# Recognition of a GNAT superfamily protein by a minibinder

The starting design is a 91-residue minibinder that lays a strand and a helix against its target, a predicted acetyltransferase of the GNAT superfamily from Aquisalimonas. All structures and binding effects described here are computed, and none has been measured.

Target sequence: MSNSDTASIRPALPDDAPRLVALQAAYLLGEGGQGQADSASGFLVSGYDEDRYRHFAAVADHFYVGEEDGRVIAFVLAMNSERIAEATPGHQVNHWLLEQYPRPFTLISQVCVAPEAASGGWGRELYNVVRQLAAGRPQFAAIVLDPPNEPSVRFHERVGFHKAFETVGHDGRPRGIWARDLPGCPQS

Starting binder sequence: MRIPIRQLADFAAEIPDDLPPEEKAERIIRYVRENAEPDPAAGGDADRLSIDLPPTDEYAGDPVFQAKFARLFALLQELMRRDPDFAALYR

The predicted pose of the binder on its target:
Amino acid sequence: MSNSDTASIRPALPDDAPRLVALQAAYLLGEGGQGQADSASGFLVSGYDEDRYRHFAAVADHFYVGEEDGRVIAFVLAMNSERIAEATPGHQVNHWLLEQYPRPFTLISQVCVAPEAASGGWGRELYNVVRQLAAGRPQFAAIVLDPPNEPSVRFHERVGFHKAFETVGHDGRPRGIWARDLPGCPQS
Amino acid sequence: MRIPIRQLADFAAEIPDDLPPEEKAERIIRYVRENAEPDPAAGGDADRLSIDLPPTDEYAGDPVFQAKFARLFALLQELMRRDPDFAALYR
Repeated sequence: MSNSDTASIRPALPDDAPRLVALQAAYLLGEGGQGQADSASGFLVSGYDEDRYRHFAAVADHFYVGEEDGRVIAFVLAMNSERIAEATPGHQVNHWLLEQYPRPFTLISQVCVAPEAASGGWGRELYNVVRQLAAGRPQFAAIVLDPPNEPSVRFHERVGFHKAFETVGHDGRPRGIWARDLPGCPQS
Repeated sequence: MRIPIRQLADFAAEIPDDLPPEEKAERIIRYVRENAEPDPAAGGDADRLSIDLPPTDEYAGDPVFQAKFARLFALLQELMRRDPDFAALYR
């Protein structure tokens, strides 16, 4: 007797990359993406190709997939601050954060949940795995502010993040930096 | 194959850290094959491994399990990257 409430989770593999490209495609802004309400990711202003996901599967600090019935239906990608400069050279928001907040920390780059599974709590579970594996590091996520990404904001606040900083991305769009597990200091 | 994450984490915690990765992989693979339940949802791939994660509130506030969980996932990630036989459990 199968239990449909049982989550299955594992590290990502390079061969997951085509499926991860397909998952992110539902959320890319300007690619016909729609119906992103209550999605953990909301929408994405940019994404990665298959080669980048294969690379991350080999080297990223945190790259985990959720499965149902052997099928990948969700993922989270995050990096520890020690790797961010090397892994994302020239990424304006990431490098701004490295200058603004002392290491160590974890930066969550993407979370995507298949639209057919969006109400199943996968974003929360994957973020819980990242939280436990961050080993006491505060966690950050950058969320585009214009256009407003309300589903992503609601999700992050629901799982314990609060807005800590604002900056501007390479595309001129403002970004909010949401954080959780900061060490006892007020942030605003 | 299906195995609860607590059961696998408890076993992995008993694996000495200083063993070579290939020996750690062999122990995990053997344990899973001997102890995991058949997974009727595997769709004909009886060897594919699913690790069942309980609801978060069942292990929140449990630092012993949290440490074992962290150790297990670090080990799984290492083995998936380095051991083709282990990676094959996930296709």

The binder's second strand pairs with the target through a backbone hydrogen bond from Leu53 to target Ala7. Its third helix presents Phe69, Phe73, Leu76, Gln77, Met80 and Arg81 to a surface that includes target Ile9, Pro11, Val59 and Leu133. Binder loop residues Thr56 and Tyr59 meet the target helix bearing Glu125, Asn128 and Gln132. Each mutant is made from, and compared with, the current lead, the best design up to that point.

## The third helix and the C-terminus

Binder Gln77 rests against target Pro11. The Gln77Lys mutant ranks lower than the starting design and is dropped. It cannot be placed reliably on the target, so contacts offer no explanation.

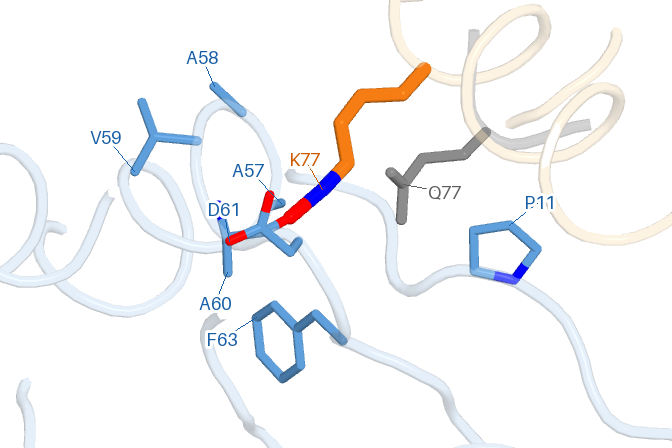
Gln77Lys near target Pro11 and Asp61, with the old side chain in gray, the new one in orange and target residues in blue. Each close-up shows one of several predicted models, with close polar atoms joined by dashes; only those that persist from model to model count as bonds in the text.

Arg81Phe replaces a side chain that hydrogen-bonds to the backbone of target Ala57, Ala58 and Ala60. Predicted affinity decreases sharply, and the binding mode becomes uncertain. Arginine probably suits the carbonyls exposed at the end of this target helix, to which phenylalanine cannot donate hydrogen bonds.

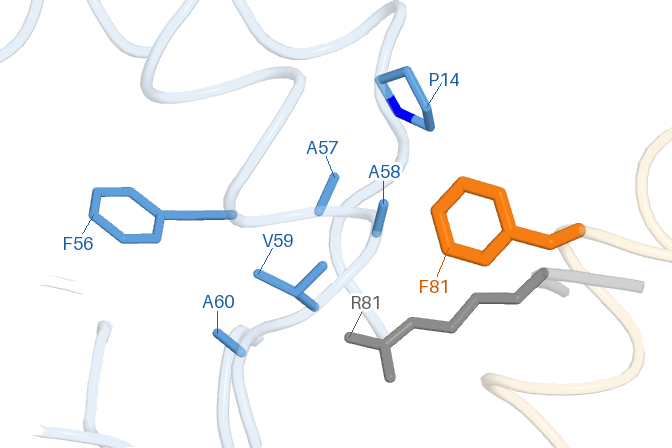
Arg81Phe beside target Ala57, Ala58, Val59 and Ala60.

Arg91Gly removes the binder's terminal side chain, which only grazes target Asp15. The mutant is predicted to bind much worse and has no dependable placement. So light a contact does not explain so large an effect.

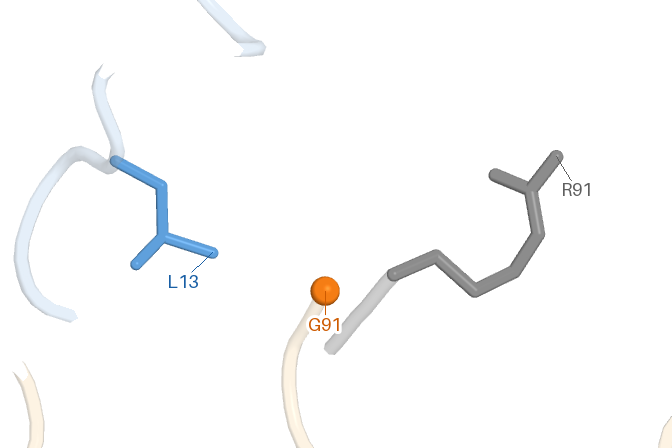
Arg91Gly, laid onto the earlier design's pose, near target Leu13.

In the fourth helix, Tyr90Trp enlarges a ring that lies against target Arg10. This mutant ranks far lower, leaving the starting design as the current lead. Its position is unresolved, though the indole may be too bulky for the site.

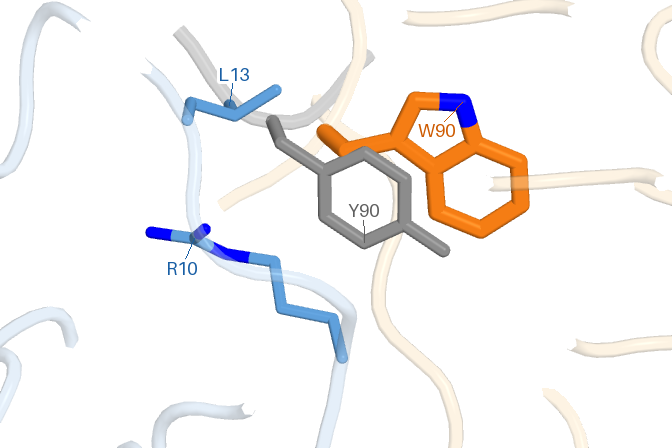
Tyr90Trp with target Arg10 and Leu13.

## Around the target helix

Ala60Glu alters a binder loop residue with no persistent target contact. Predicted affinity increases, and the mutation is carried forward. Glu60 brushes target Asn128, Arg131 and Gln132, while binder Gln66 gains a hydrogen bond to target Gln132. That bond and attraction to the target arginine may both contribute.

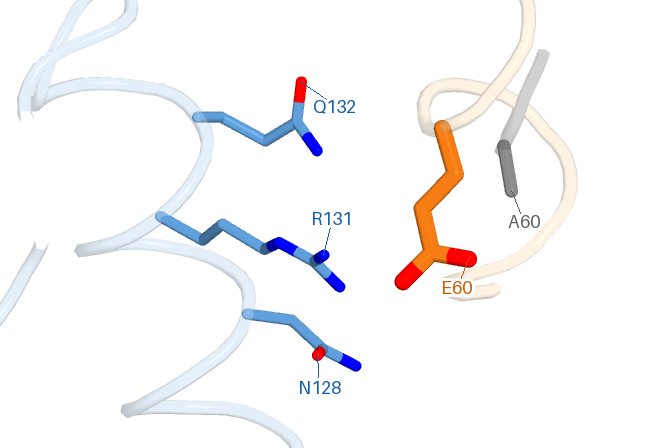
Ala60Glu facing target Asn128, Arg131 and Gln132.

Phe73Tyr adds a hydroxyl to a ring seated among target Ile9, Arg10, Pro11, Tyr64 and Leu133. The result is expected to be a much weaker binder and is set aside. No reliable complex emerges, but burying a hydroxyl in this largely nonpolar site would probably cost it its bonds to water.

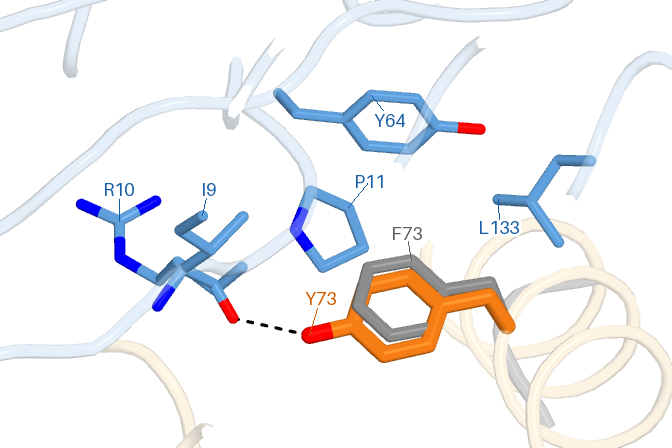
Phe73Tyr among target Ile9, Pro11, Tyr64 and Leu133.

Gln66Ile replaces the glutamine that now touches and hydrogen-bonds to target Gln132. The mutant ranks higher and becomes the current lead. Ile66 keeps the packing without the bond; binder Tyr59 and Phe69 stop packing against target Gln132, and binder Asp52 gains contact with target Thr6. The hydrogen bond was apparently dispensable, as solvent-exposed ones often are.

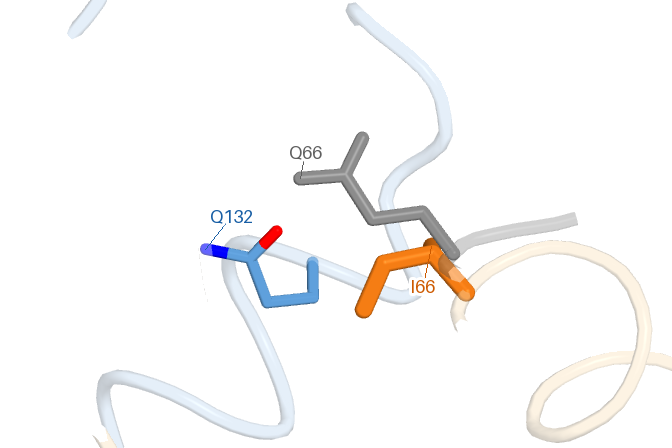
Gln66Ile next to target Gln132.

## The paired strands and their surroundings

On the second strand, Ser50Leu changes a residue that only skims target Ser8. The mutant is predicted to bind better, so Leu50 joins Glu60 and Ile66 in the current lead. Leucine spans target Ser8 and Glu67, and binder Arg2 and Asp52 gain hydrogen bonds to that serine. A better-seated strand plausibly outweighs the losses elsewhere, which include bonds from binder Arg81 to target Ala57 and Ala58.

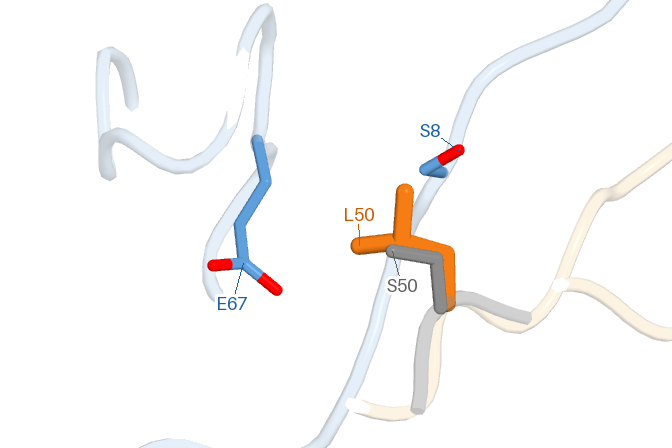
Ser50Leu with target Ser8 and Glu67.

Binder Tyr59 now hydrogen-bonds to target Asn128. With Tyr59Leu, predicted affinity decreases greatly, and tyrosine stays. Leucine lies against target Asn128, Val129 and Gln132, but the strand's new contacts are partly lost. Nonpolar packing seems a poor substitute for tyrosine's reach and hydroxyl.

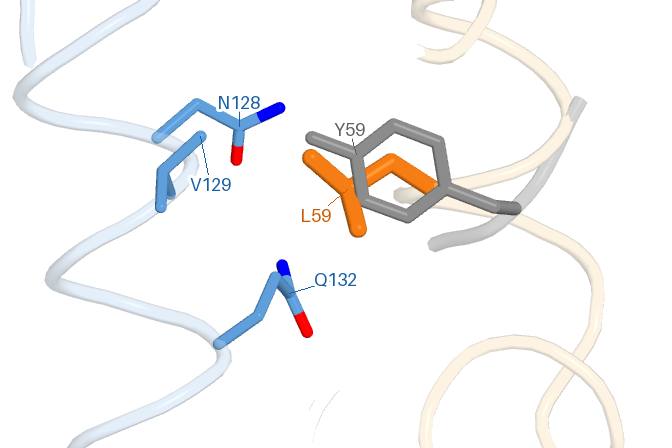
Tyr59Leu against target Asn128, Val129 and Gln132.

Leu53Lys puts a charge where leucine covers target Ile9 and pairs with the backbone of target Ala7. The mutant ranks far lower and is not kept. Lysine contacts target Ala7, Ile9, Trp122 and Glu125, but the backbone bond disappears, as do hydrogen bonds to target Ser8. In this setting it appears to disturb the strand without earning a salt bridge.

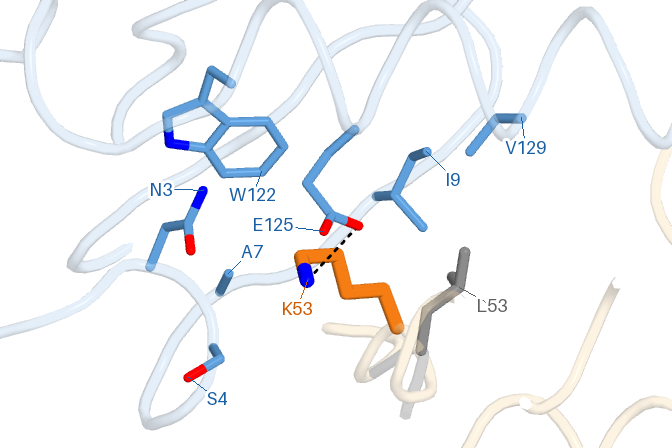
Leu53Lys amid target Ala7, Ile9, Trp122 and Glu125.

A triple mutant combines Leu53Lys, over target Ile9, with Met80Val and Tyr90Phe. Both Met80 and Tyr90 touch target Arg10 and Leu13, and the methionine also meets target Pro11. The combination is predicted to bind worse than the current lead. Lys53 keeps the backbone bond and forms a salt bridge with target Glu125, but the binder shifts, Val80 loses target Arg10 and Phe90 loses target Leu13. Reduced packing may be responsible, though no single mutation can be blamed.

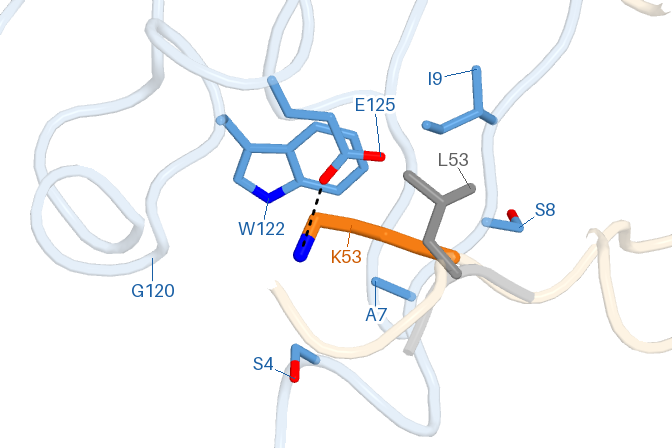
Leu53Lys near target Ala7, Ile9 and Glu125, with the old binder laid onto the new pose.

Met80Ile changes only the residue lying across target Arg10, Pro11 and Leu13. This mutant is expected to be a weaker binder and is dropped. Like valine, isoleucine retains target Pro11 and Leu13 but misses Arg10. Both are shorter than methionine and β-branched, which may suit this helical position poorly.

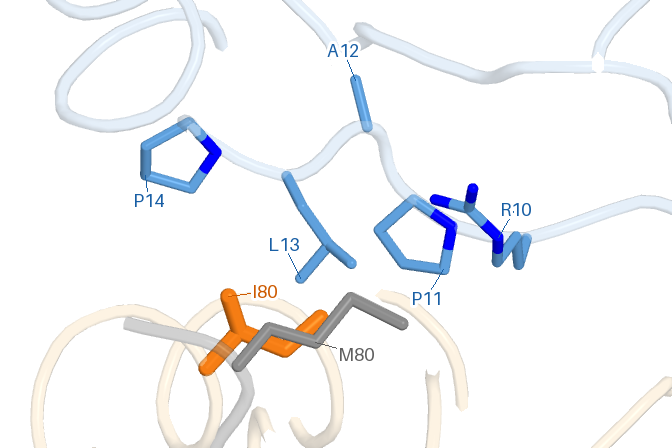
Met80Ile over target Arg10, Pro11 and Leu13.

Binder Asp52 touches target Thr6 and hydrogen-bonds to target Ser8. Asp52Leu ranks lower, so aspartate remains. Leucine makes only glancing contact with target Asp5 through Ser8, and binder Arg2 also loses its bond to the serine, suggesting that aspartate supports a small polar network.

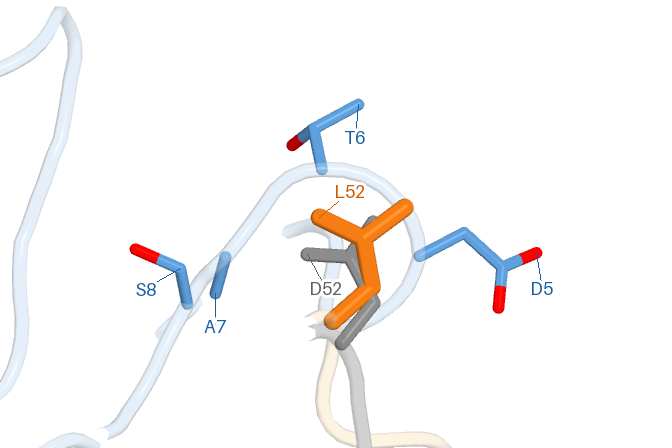
Asp52Leu alongside target Asp5, Thr6, Ala7 and Ser8.

Leu53Met substitutes another nonpolar residue at the contact with target Ala7 and Ile9. Predicted affinity decreases, and the current lead stands. Both local interactions survive, but binder Pro55 leaves target Asp5 and binder Thr56 loses its hydrogen bond to target Asn128. The cost may therefore lie in the adjoining loop.

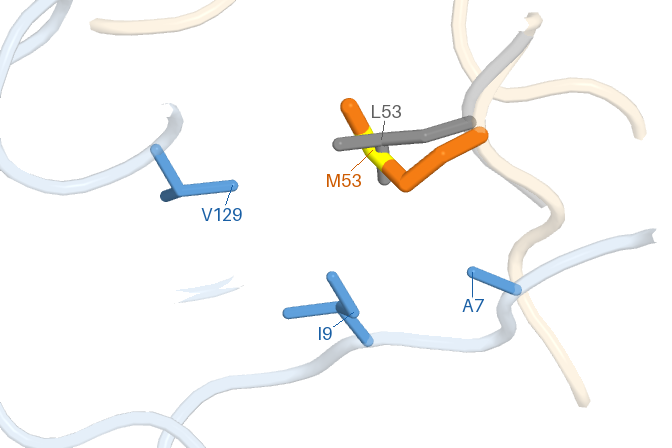
Leu53Met with target Ala7, Ile9 and Val129.

## The face of the third helix and the neighboring strand

Phe69Asn exchanges a ring resting on target Val129 and Leu133 for a small amide. The mutant is predicted to bind far worse and is discarded. Its placement is uncertain, but asparagine would probably cover this hydrophobic patch poorly.

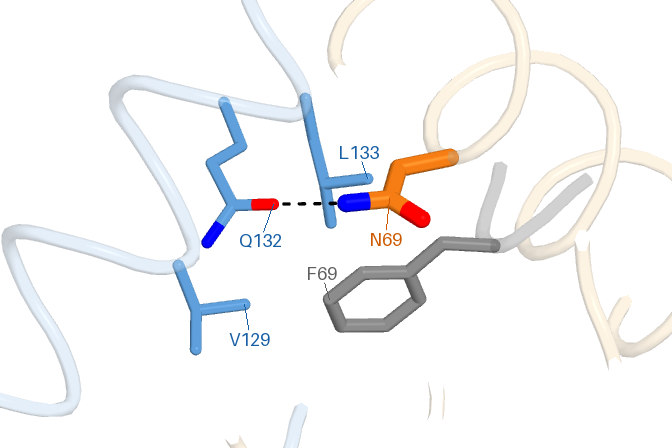
Phe69Asn opposite target Val129, Gln132 and Leu133.

Arg48Thr, Ala70Asp and Phe73Trp are made together. Binder Arg48 forms a salt bridge with target Glu67 while lying near the like charge of target Arg10; Ala70 grazes target Leu133; and Phe73 contacts target Ile9, Arg10, Pro11 and Tyr64. The mutant ranks far lower, and none of its mutations is retained. The binder shifts and its strand pairing changes. Thr48 merely brushes target Leu13, Asp70 finds no lasting partner, and Trp73 keeps only target Pro11. The lost salt bridge, added carboxylate and larger ring could each contribute.

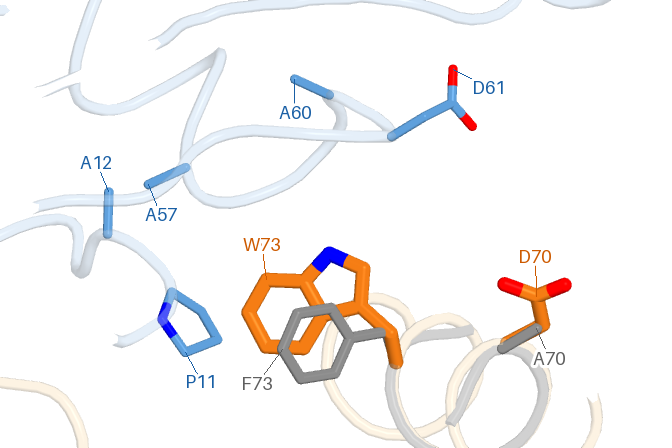
Phe73Trp and Ala70Asp with target Pro11, Ala12 and Asp61, the old binder laid onto the new pose.

Phe69Tyr adds a hydroxyl to the ring over target Val129 and Leu133. Predicted affinity decreases steeply, and phenylalanine stays. No trustworthy arrangement is found, but together with the asparagine result, this suggests that the site tolerates polar groups badly.

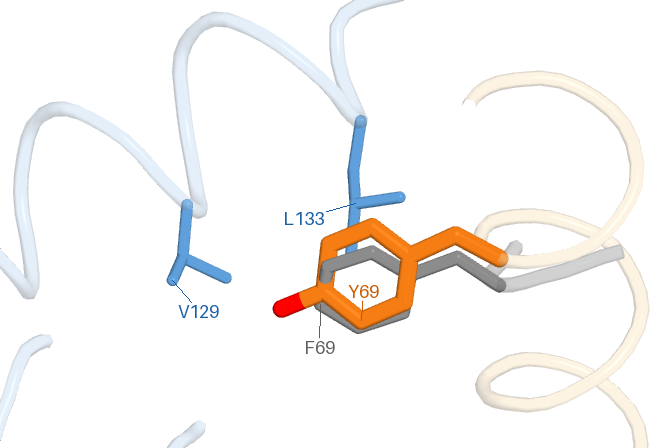
Phe69Tyr beside target Val129 and Leu133.

Another mutant combines Leu53Lys, Ala70Val and Tyr90Phe. Leu53 meets target Ala7 and Ile9, Ala70 scarcely reaches target Leu133, and Tyr90 lies on target Arg10 and Leu13. The mutant is expected to be a stronger binder and becomes the current lead. Lys53 keeps the backbone bond, packs against target Ile9 and Val129, and forms a salt bridge with target Glu125. Val70 settles against target Leu133, and Phe90 retains target Arg10. The earlier triple mutant containing Lys53 and Phe90 ranked lower, so adding Val70, keeping Met80, or both probably make the difference.

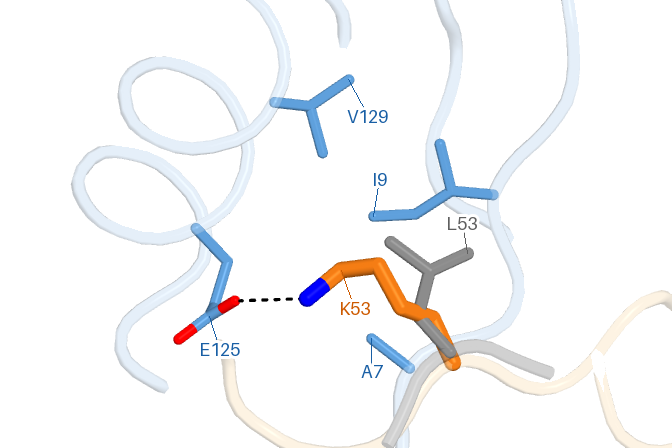
Leu53Lys with target Ala7, Ile9, Glu125 and Val129.

## The interface as a whole

The best design carries Ser50Leu, Leu53Lys, Ala60Glu, Gln66Ile, Ala70Val and Tyr90Phe. It ranks far higher than the starting design, and its interface is predicted with confidence.

Final binder sequence: MRIPIRQLADFAAEIPDDLPPEEKAERIIRYVRENAEPDPAAGGDADRLLIDKPPTDEYEGDPVFIAKFVRLFALLQELMRRDPDFAALFR

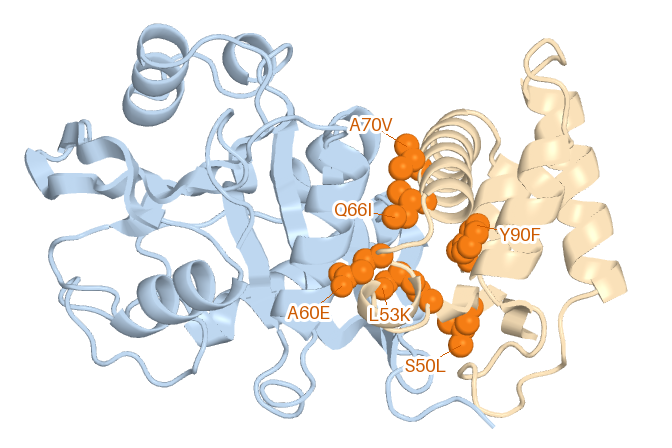
The final complex, with the target in pale blue, the binder in pale orange and side chains that differ from the start as orange spheres.

The predictions favor a binder strand that pairs with target Ile9 and Ala7 through positions 51 and 53, with leucine at 50 and a hydrogen-bond acceptor at 52 for target Ser8. Beside it, they favor a nonpolar helical face: Phe69 and Val70 over the patch around target Leu133, Phe73 among target Ile9, Pro11 and Tyr64, and unbranched Met80 across target Pro11 and Leu13. At the binder's rim, they prefer Arg81 for the target backbone, a hydrogen-bonding Tyr59, glutamate at 60, isoleucine at 66 and a single aromatic ring at 90, with Gln77 and Arg91 left in place.

They disfavor polar groups at 69 and 73, even one hydroxyl, as well as β-branching at 80, tryptophan at 90, and the nonpolar replacements tried at 52, 59 and 81. Position 53 depends on context: leucine ranks above either single substitution, and lysine is favored only in a combination that preserves strand pairing and helix packing while letting it reach target Glu125.